# Nanobody designs against a Prevotella dehydratase

The target is 3-hydroxymyristoyl/3-hydroxydecanoyl-(acyl carrier protein) dehydratase from an unclassified Prevotella.

Target sequence: MTYRGEDILRLIPQRAPFMMVDALEERDGNSAATTLGVERNNYFILPDGTMAESGIIEHIAQSCSALAGCQALEKQPAGPPVGIIGEVKNFVCHRRPRIGEQLHTVVTFDMTFGSVTLATGSCSVGDEPIAEVKLKIFMQ

Starting nanobody, numbered sequentially along the chain: DVQLVESGGGLVQPGGSLRLSCAASESILGYGHMAWYRQGPGEQRELVAVIFFSGIIHYADSVKGRFTISRDNAKNMVYLLMSNLRPEDTAVYYCNRANQEPWGQGTQVTVSS

Predicted structure:
Amino acid sequence: MTYRGEDILRLIPQRAPFMMVDALEERDGNSAATTLGVERNNYFILPDGTMAESGIIEHIAQSCSALAGCQALEKQPAGPPVGIIGEVKNFVCHRRPRIGEQLHTVVTFDMTFGSVTLATGSCSVGDEPIAEVKLKIFMQ
Amino acid sequence: DVQLVESGGGLVQPGGSLRLSCAASESILGYGHMAWYRQGPGEQRELVAVIFFSGIIHYADSVKGRFTISRDNAKNMVYLLMSNLRPEDTAVYYCNRANQEPWGQGTQVTVSS
Repeated sequence: MTYRGEDILRLIPQRAPFMMVDALEERDGNSAATTLGVERNNYFILPDGTMAESGIIEHIAQSCSALAGCQALEKQPAGPPVGIIGEVKNFVCHRRPRIGEQLHTVVTFDMTFGSVTLATGSCSVGDEPIAEVKLKIFMQ
Repeated sequence: DVQLVESGGGLVQPGGSLRLSCAASESILGYGHMAWYRQGPGEQRELVAVIFFSGIIHYADSVKGRFTISRDNAKNMVYLLMSNLRPEDTAVYYCNRANQEPWGQGTQVTVSS
């Protein structure tokens, strides 16, 4: 199950030029794999040609939105769900990615208590770890 | 369907402050982000700031450190607090989801001694 190009708009509420997910490549249970190419014209690119940590976090957040969108399409084909991050926890950045690299990200919904979902995201370039984060997501 | 109405502009001296408001007619939580743009005399419209509903924010370099974007989701409001205003900040300010139609009327900010 793959969502690329225009198909990603079925999963997330963000729109150009503020989209930070290019594709959802795989989905398995409460997990999803997404990608993002690091482009020169992205708002989060710093003068040194790397993506700011805030851009990495937003990419992971939109990847969580994409996973939630998949789950919503499977159960109730209304519009995409609205997820609000209540807390970013334990963010670790090993290095900032550079223009020309492609991010591969896995997000997992670990546990849900009422309207709160605990999620984990990990981001890499090839085999190189880039960042990890834990999130509390407030789902509607 | 959603209408966006900007307010809070006015005439202010250099170094002054203003708080702009963007009122939405319906919930904006489903948009994923909201932004402020501005258009100065004879200029193209430019991005000032964007707030993602994750809480992540991006500012244009020209306003970073001086302007603060924020939101109140319960009131369907987005704000722009402008501090240490300069004559070059003179513009009509607009809020918009993604630099696309429809645009509101905007609110005029004039910084002049």

All structures and outcomes here are computed predictions, and no affinity has been measured.

## 1. Gly32Ile

Binder Gly32, in CDR1, grazes target Pro13 and Gln14. The swap is predicted to destabilize the complex severely. No reliable binding mode emerges, perhaps because a β-branched residue restricts the loop's shape.

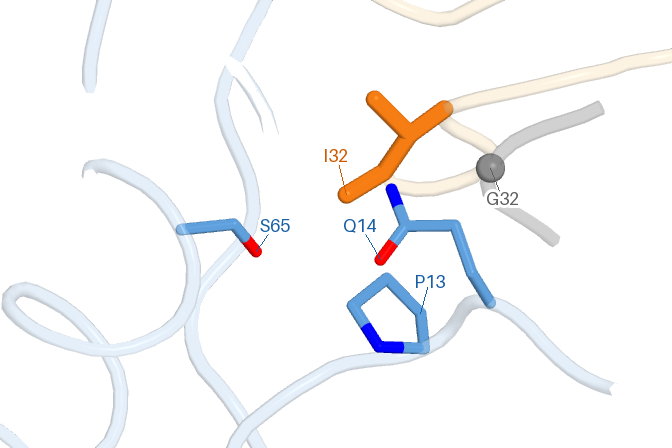
Gly32Ile near target Pro13, Gln14 and Ser65, with the old side chain gray, the new orange and target residues blue. Only one of the repeated predictions is pictured each time, with dashes for its possible hydrogen bonds; the text counts only contacts that most of the models share.

## 2. Val50Tyr

In CDR2, binder Val50 rests against target Phe18. Tyrosine here is expected to reduce affinity sharply. The nanobody docks differently and Tyr50 finds no lasting partner, suggesting that the ring is too large for this spot.

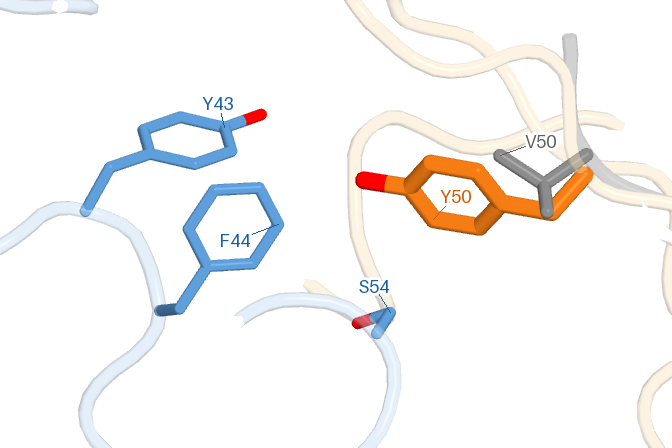
Val50Tyr with target Tyr43, Phe44 and Ser54, the old binder overlaid on the new pose.

## 3. Phe52Lys

Binder Phe52, also in CDR2, lies against target Phe18, Phe44 and Glu58. Strong destabilization is predicted, and the pose becomes uncertain. Lysine could pair with the glutamate, but probably replaces the contacts between aromatic rings poorly.

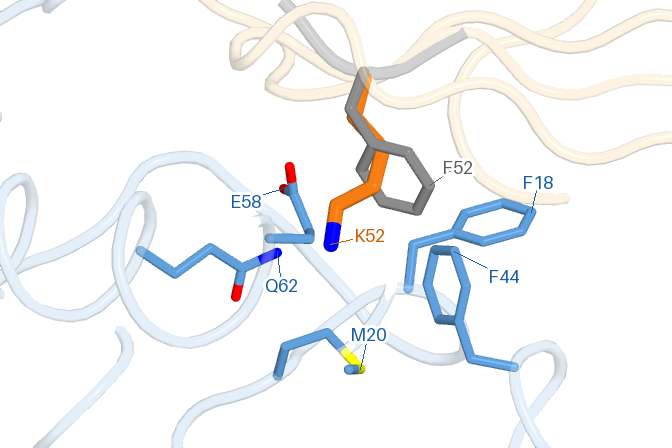
Phe52Lys overlaid on the earlier pose, with target Phe18, Phe44 and Glu58.

## 4. Tyr31Trp/Val50Ile/His58Asp

On the binder, Tyr31 skims target Pro13 and Gln14, Val50 meets target Phe18, and His58 contacts target Tyr43. Together the swaps are predicted to stabilize the complex, and this design becomes the incumbent.

Trp31 nestles among target Pro13, Cys64, Ser65, Ala68, Pro81, Val82, Gly83, Ile137 and Met139. It hydrogen-bonds to the backbone of target Pro81 and Val82, while its own backbone bonds to Gln14 and the Gly83 backbone. Binder Ile50 keeps the Phe18 contact, and Asp58 adds a hydrogen bond to Tyr43. Elsewhere, binder Phe52 gains contact with target Tyr43, while binder His33 loses its bond to target Arg15. Filling a largely nonpolar pocket with indole plausibly drives the gain, though no swap is isolated.

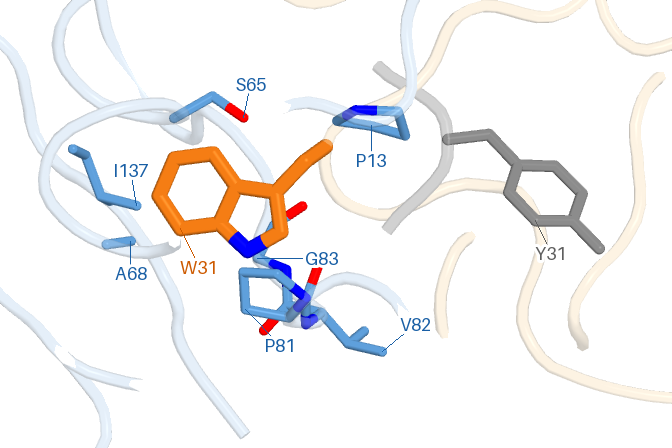
Tyr31Trp among target Pro13, Ser65, Ala68, Pro81 and Ile137, the old binder overlaid on the new pose.

## 5. Phe53Ile

Binder Phe53 touches target Ala61 and Ile85, and its backbone hydrogen-bonds to target Glu58. The swap is expected to enhance affinity and joins the incumbent. Ile53 sits against Ala61 and Gln62, without that bond. A compact hydrophobe may suit this helix face better, though the contacts alone do not explain the gain.

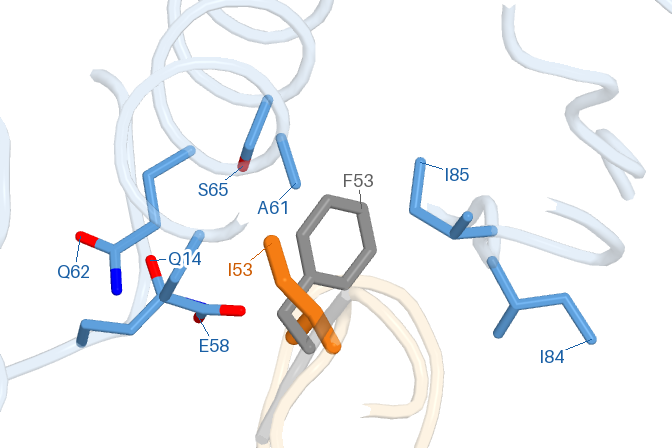
Phe53Ile beside target Glu58, Ala61, Gln62 and Ile85.

## 6. Ser54Asn

Binder Ser54 tucks against target Ile57 and Glu58, hydrogen-bonding to the glutamate through both hydroxyl and backbone. Asparagine is predicted to destabilize the complex greatly. No dependable pose remains, so the larger amide probably cannot reproduce serine's close fit.

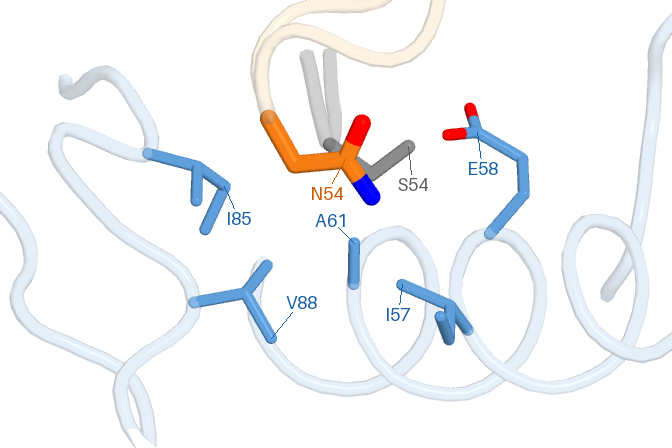
Ser54Asn overlaid on the earlier pose, with target Ile57, Glu58 and Ala61.

## 7. Gly32Glu

Binder Gly32 still only brushes target Pro13 and Gln14. Predicted affinity is essentially unchanged, and the incumbent stays. Glu32 leans on Pro13, so a side chain can fit here, at least with Trp31 next door, but brings no evident benefit.

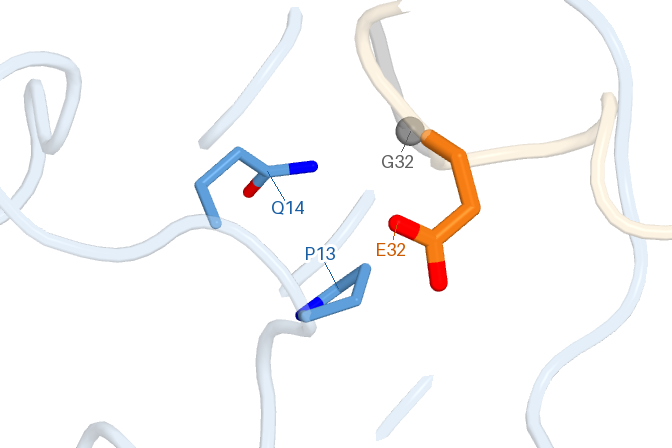
Gly32Glu beside target Pro13 and Gln14.

## 8. His33Ser/Ile53Ser

Binder His33, in CDR1, contacts target Gln14 and Phe18, while Ile53 meets target Ala61 and Gln62. The pair is expected to reduce affinity substantially. In an altered pose, both serines hydrogen-bond to target Glu58, with backbone bonds from Ser33 to target Tyr43 and from Ser53 to Gln14 and Glu58. These apparently cannot repay the lost packing, but either swap could be responsible.

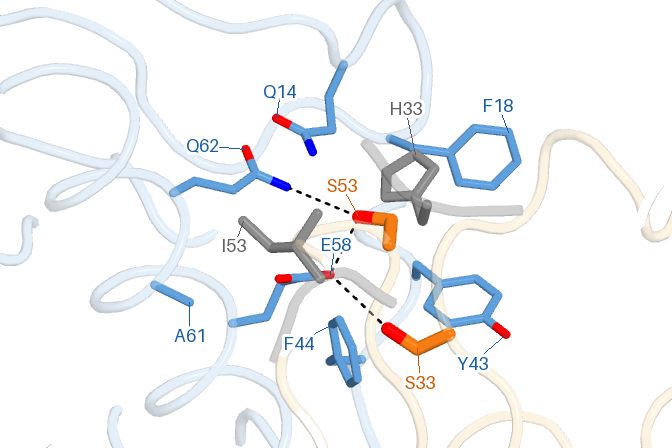
His33Ser/Ile53Ser with target Gln14, Phe18, Tyr43, Glu58 and Gln62.

## 9. Gly32Leu/Phe52Thr/Ser54Asp

Binder Gly32 lies lightly against target Pro13 and Gln14, Phe52 contacts target Phe18, Tyr43, Phe44 and Glu58, and binder Ser54 bonds to Glu58. The combination is predicted to destabilize the complex. The nanobody shifts: Leu32 meets target Ile57 and Glu58, Thr52 keeps only Phe44, and Asp54 bonds to the target's own Ser54. Losing the ring and bringing a negative charge toward Glu58 may both contribute.

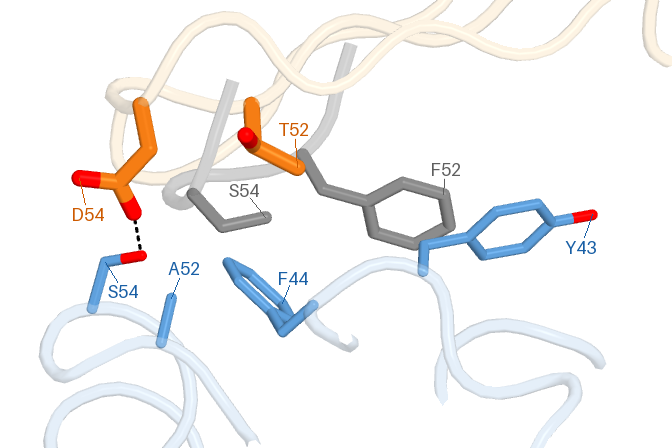
Phe52Thr/Ser54Asp with target Tyr43, Phe44 and Ser54, the old binder overlaid on the new pose.

## 10. Gly30Met/Ile56Leu/Asp58Ser

Binder Gly30 grazes target Gly83 and Ile84, Ile56 touches target Ser54, and Asp58 bonds to target Tyr43. Reduced affinity is expected. Yet Met30 lies along target Val82, Gly83 and Ile84, Leu56 adds target Phe44, and Ser58 preserves the Tyr43 bond. The contacts leave the decline unexplained.

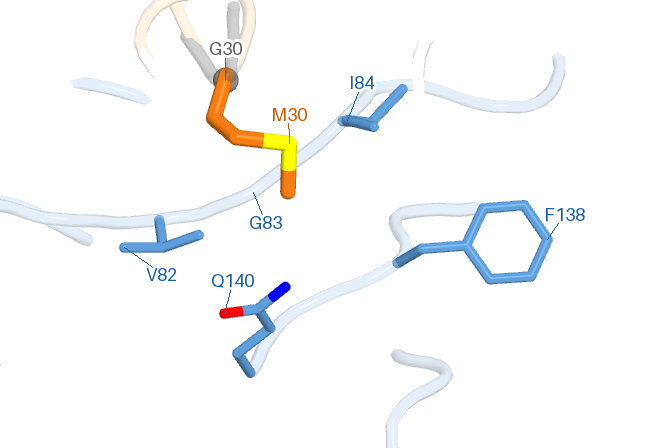
Gly30Met beside target Val82, Gly83 and Ile84.

## 11. Ser27Gly/Gly30Pro/Asn99Tyr

These binder positions make only glancing contacts: Ser27 with target Val82, Gly30 with Gly83 and Ile84, and Asn99, in CDR3, with Pro17. The swaps are predicted to destabilize the complex. Gly27 and Tyr99 have no persistent partners, Pro30 just skims target Val82 and Gly83, and binder Ala98 leaves target Phe18. Altered loop geometry may be the cost.

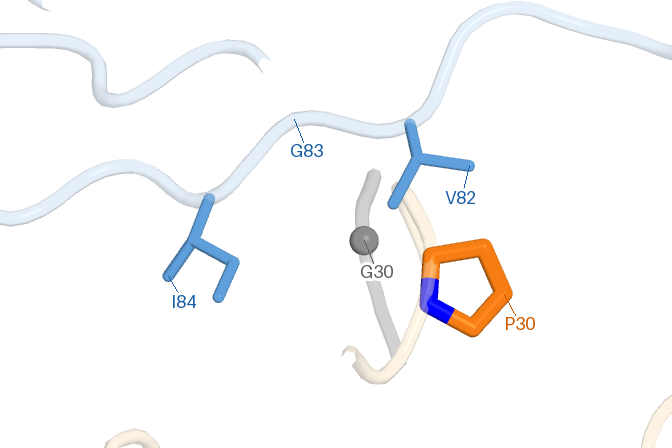
Gly30Pro beside target Val82, Gly83 and Ile84.

## 12. Leu29Ile/His33Lys/Phe52Tyr

Binder Leu29 brushes target Ile84, His33 meets target Gln14 and Phe18, and Phe52 sits among target Phe18, Tyr43, Phe44 and Glu58. Expected affinity falls steeply, with no trustworthy pose. An added hydroxyl or charge near Phe18 could be disruptive, but the swaps cannot be separated.

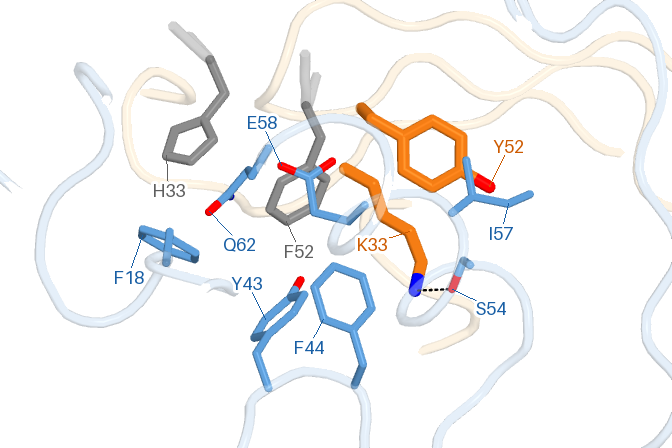
His33Lys/Phe52Tyr with target Phe18, Tyr43, Phe44 and Glu58.

## 13. Ser54His

Binder Ser54 adjoins target Ile57 and holds Glu58 by side-chain and backbone hydrogen bonds. Histidine is predicted to destabilize the complex markedly. It retains both neighbors and a side-chain bond to Glu58, and reaches target Ile85, but the backbone bond disappears. As with asparagine, extra bulk seems to spoil the fit.

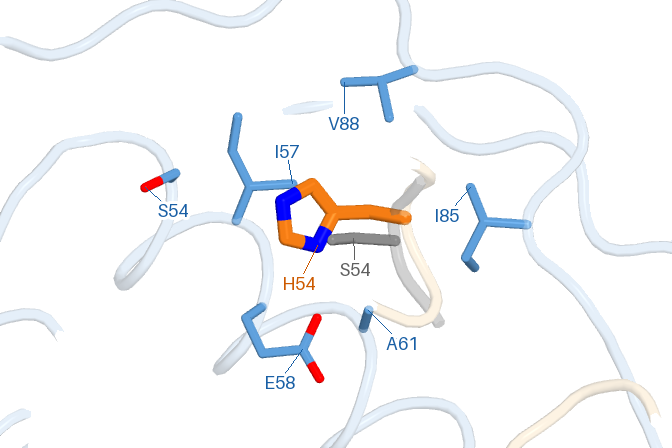
Ser54His beside target Ile57, Glu58 and Ile85.

## 14. Gly30Asp/Phe52Leu/Asn99Asp

Binder Gly30 lightly touches target Gly83 and Ile84, Phe52 contacts the target's aromatic cluster and Glu58, and Asn99 skims target Pro17. A large reduction in affinity is expected. Both aspartates remain marginal. Leu52 keeps target Phe44 and Glu58 but loses Phe18 and Tyr43, and binder Ser54 no longer nestles against Glu58. The missing ring is a plausible cause, though the added charges may matter too.

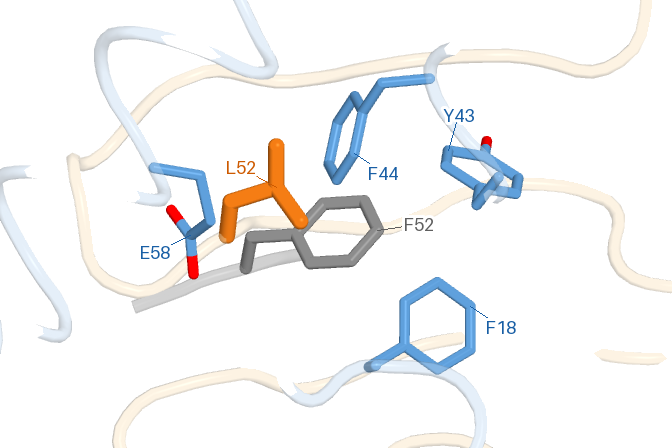
Phe52Leu with target Phe18, Tyr43, Phe44 and Glu58.

## 15. Gly30Ser/His33Ser

Binder Gly30 sits at the edge of target Gly83 and Ile84, and His33 rests on target Gln14 and Phe18. This pair is predicted to stabilize the complex and becomes the incumbent. Ser30 contacts target Val82 and hydrogen-bonds to the Gly83 backbone, possibly securing the loop beside Trp31. Ser33 only grazes target Gln14 and Glu58. Neither swap is isolated, but His33 appears dispensable here, which points toward Ile53Ser as the liability in design 8.

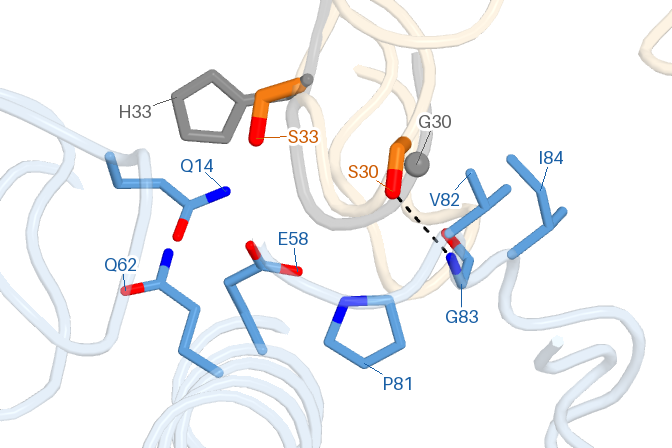
Gly30Ser/His33Ser with target Gln14, Glu58, Val82 and Gly83.

## What the predictions favor

Design 15 is the best overall, carrying Gly30Ser/Tyr31Trp/His33Ser/Val50Ile/Phe53Ile/His58Asp. Its interface is confidently modelled, and its expected affinity is far above the starting nanobody's.

Final sequence: DVQLVESGGGLVQPGGSLRLSCAASESILSWGSMAWYRQGPGEQRELVAIIFISGIIDYADSVKGRFTISRDNAKNMVYLLMSNLRPEDTAVYYCNRANQEPWGQGTQVTVSS

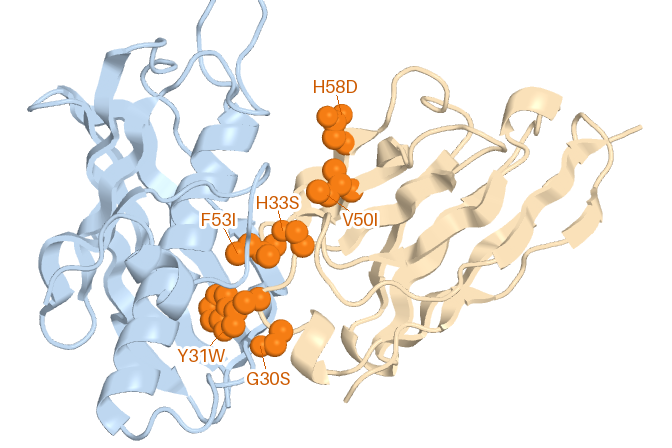
The final complex, with the target pale blue, the binder pale orange and changed side chains as orange spheres.

In CDR1, the predictions favor tryptophan at binder position 31, filling the pocket lined by target Pro13, Ala68 and Ile137. Alongside it, serine at 30 bonds to the target's Gly83 backbone.

In CDR2, they favor a moderate aliphatic side chain at 50 against target Phe18, and phenylalanine at 52 among target Phe18, Tyr43 and Phe44. Isoleucine at 53 suits target Ala61 and Gln62, serine at 54 grips target Glu58, and aspartate at 58 bonds to target Tyr43.

The predictions argue against isoleucine at binder position 32, tyrosine at 50 and anything larger than serine at 54. Every design replacing Phe52 also fares worse, although only lysine is tested alone.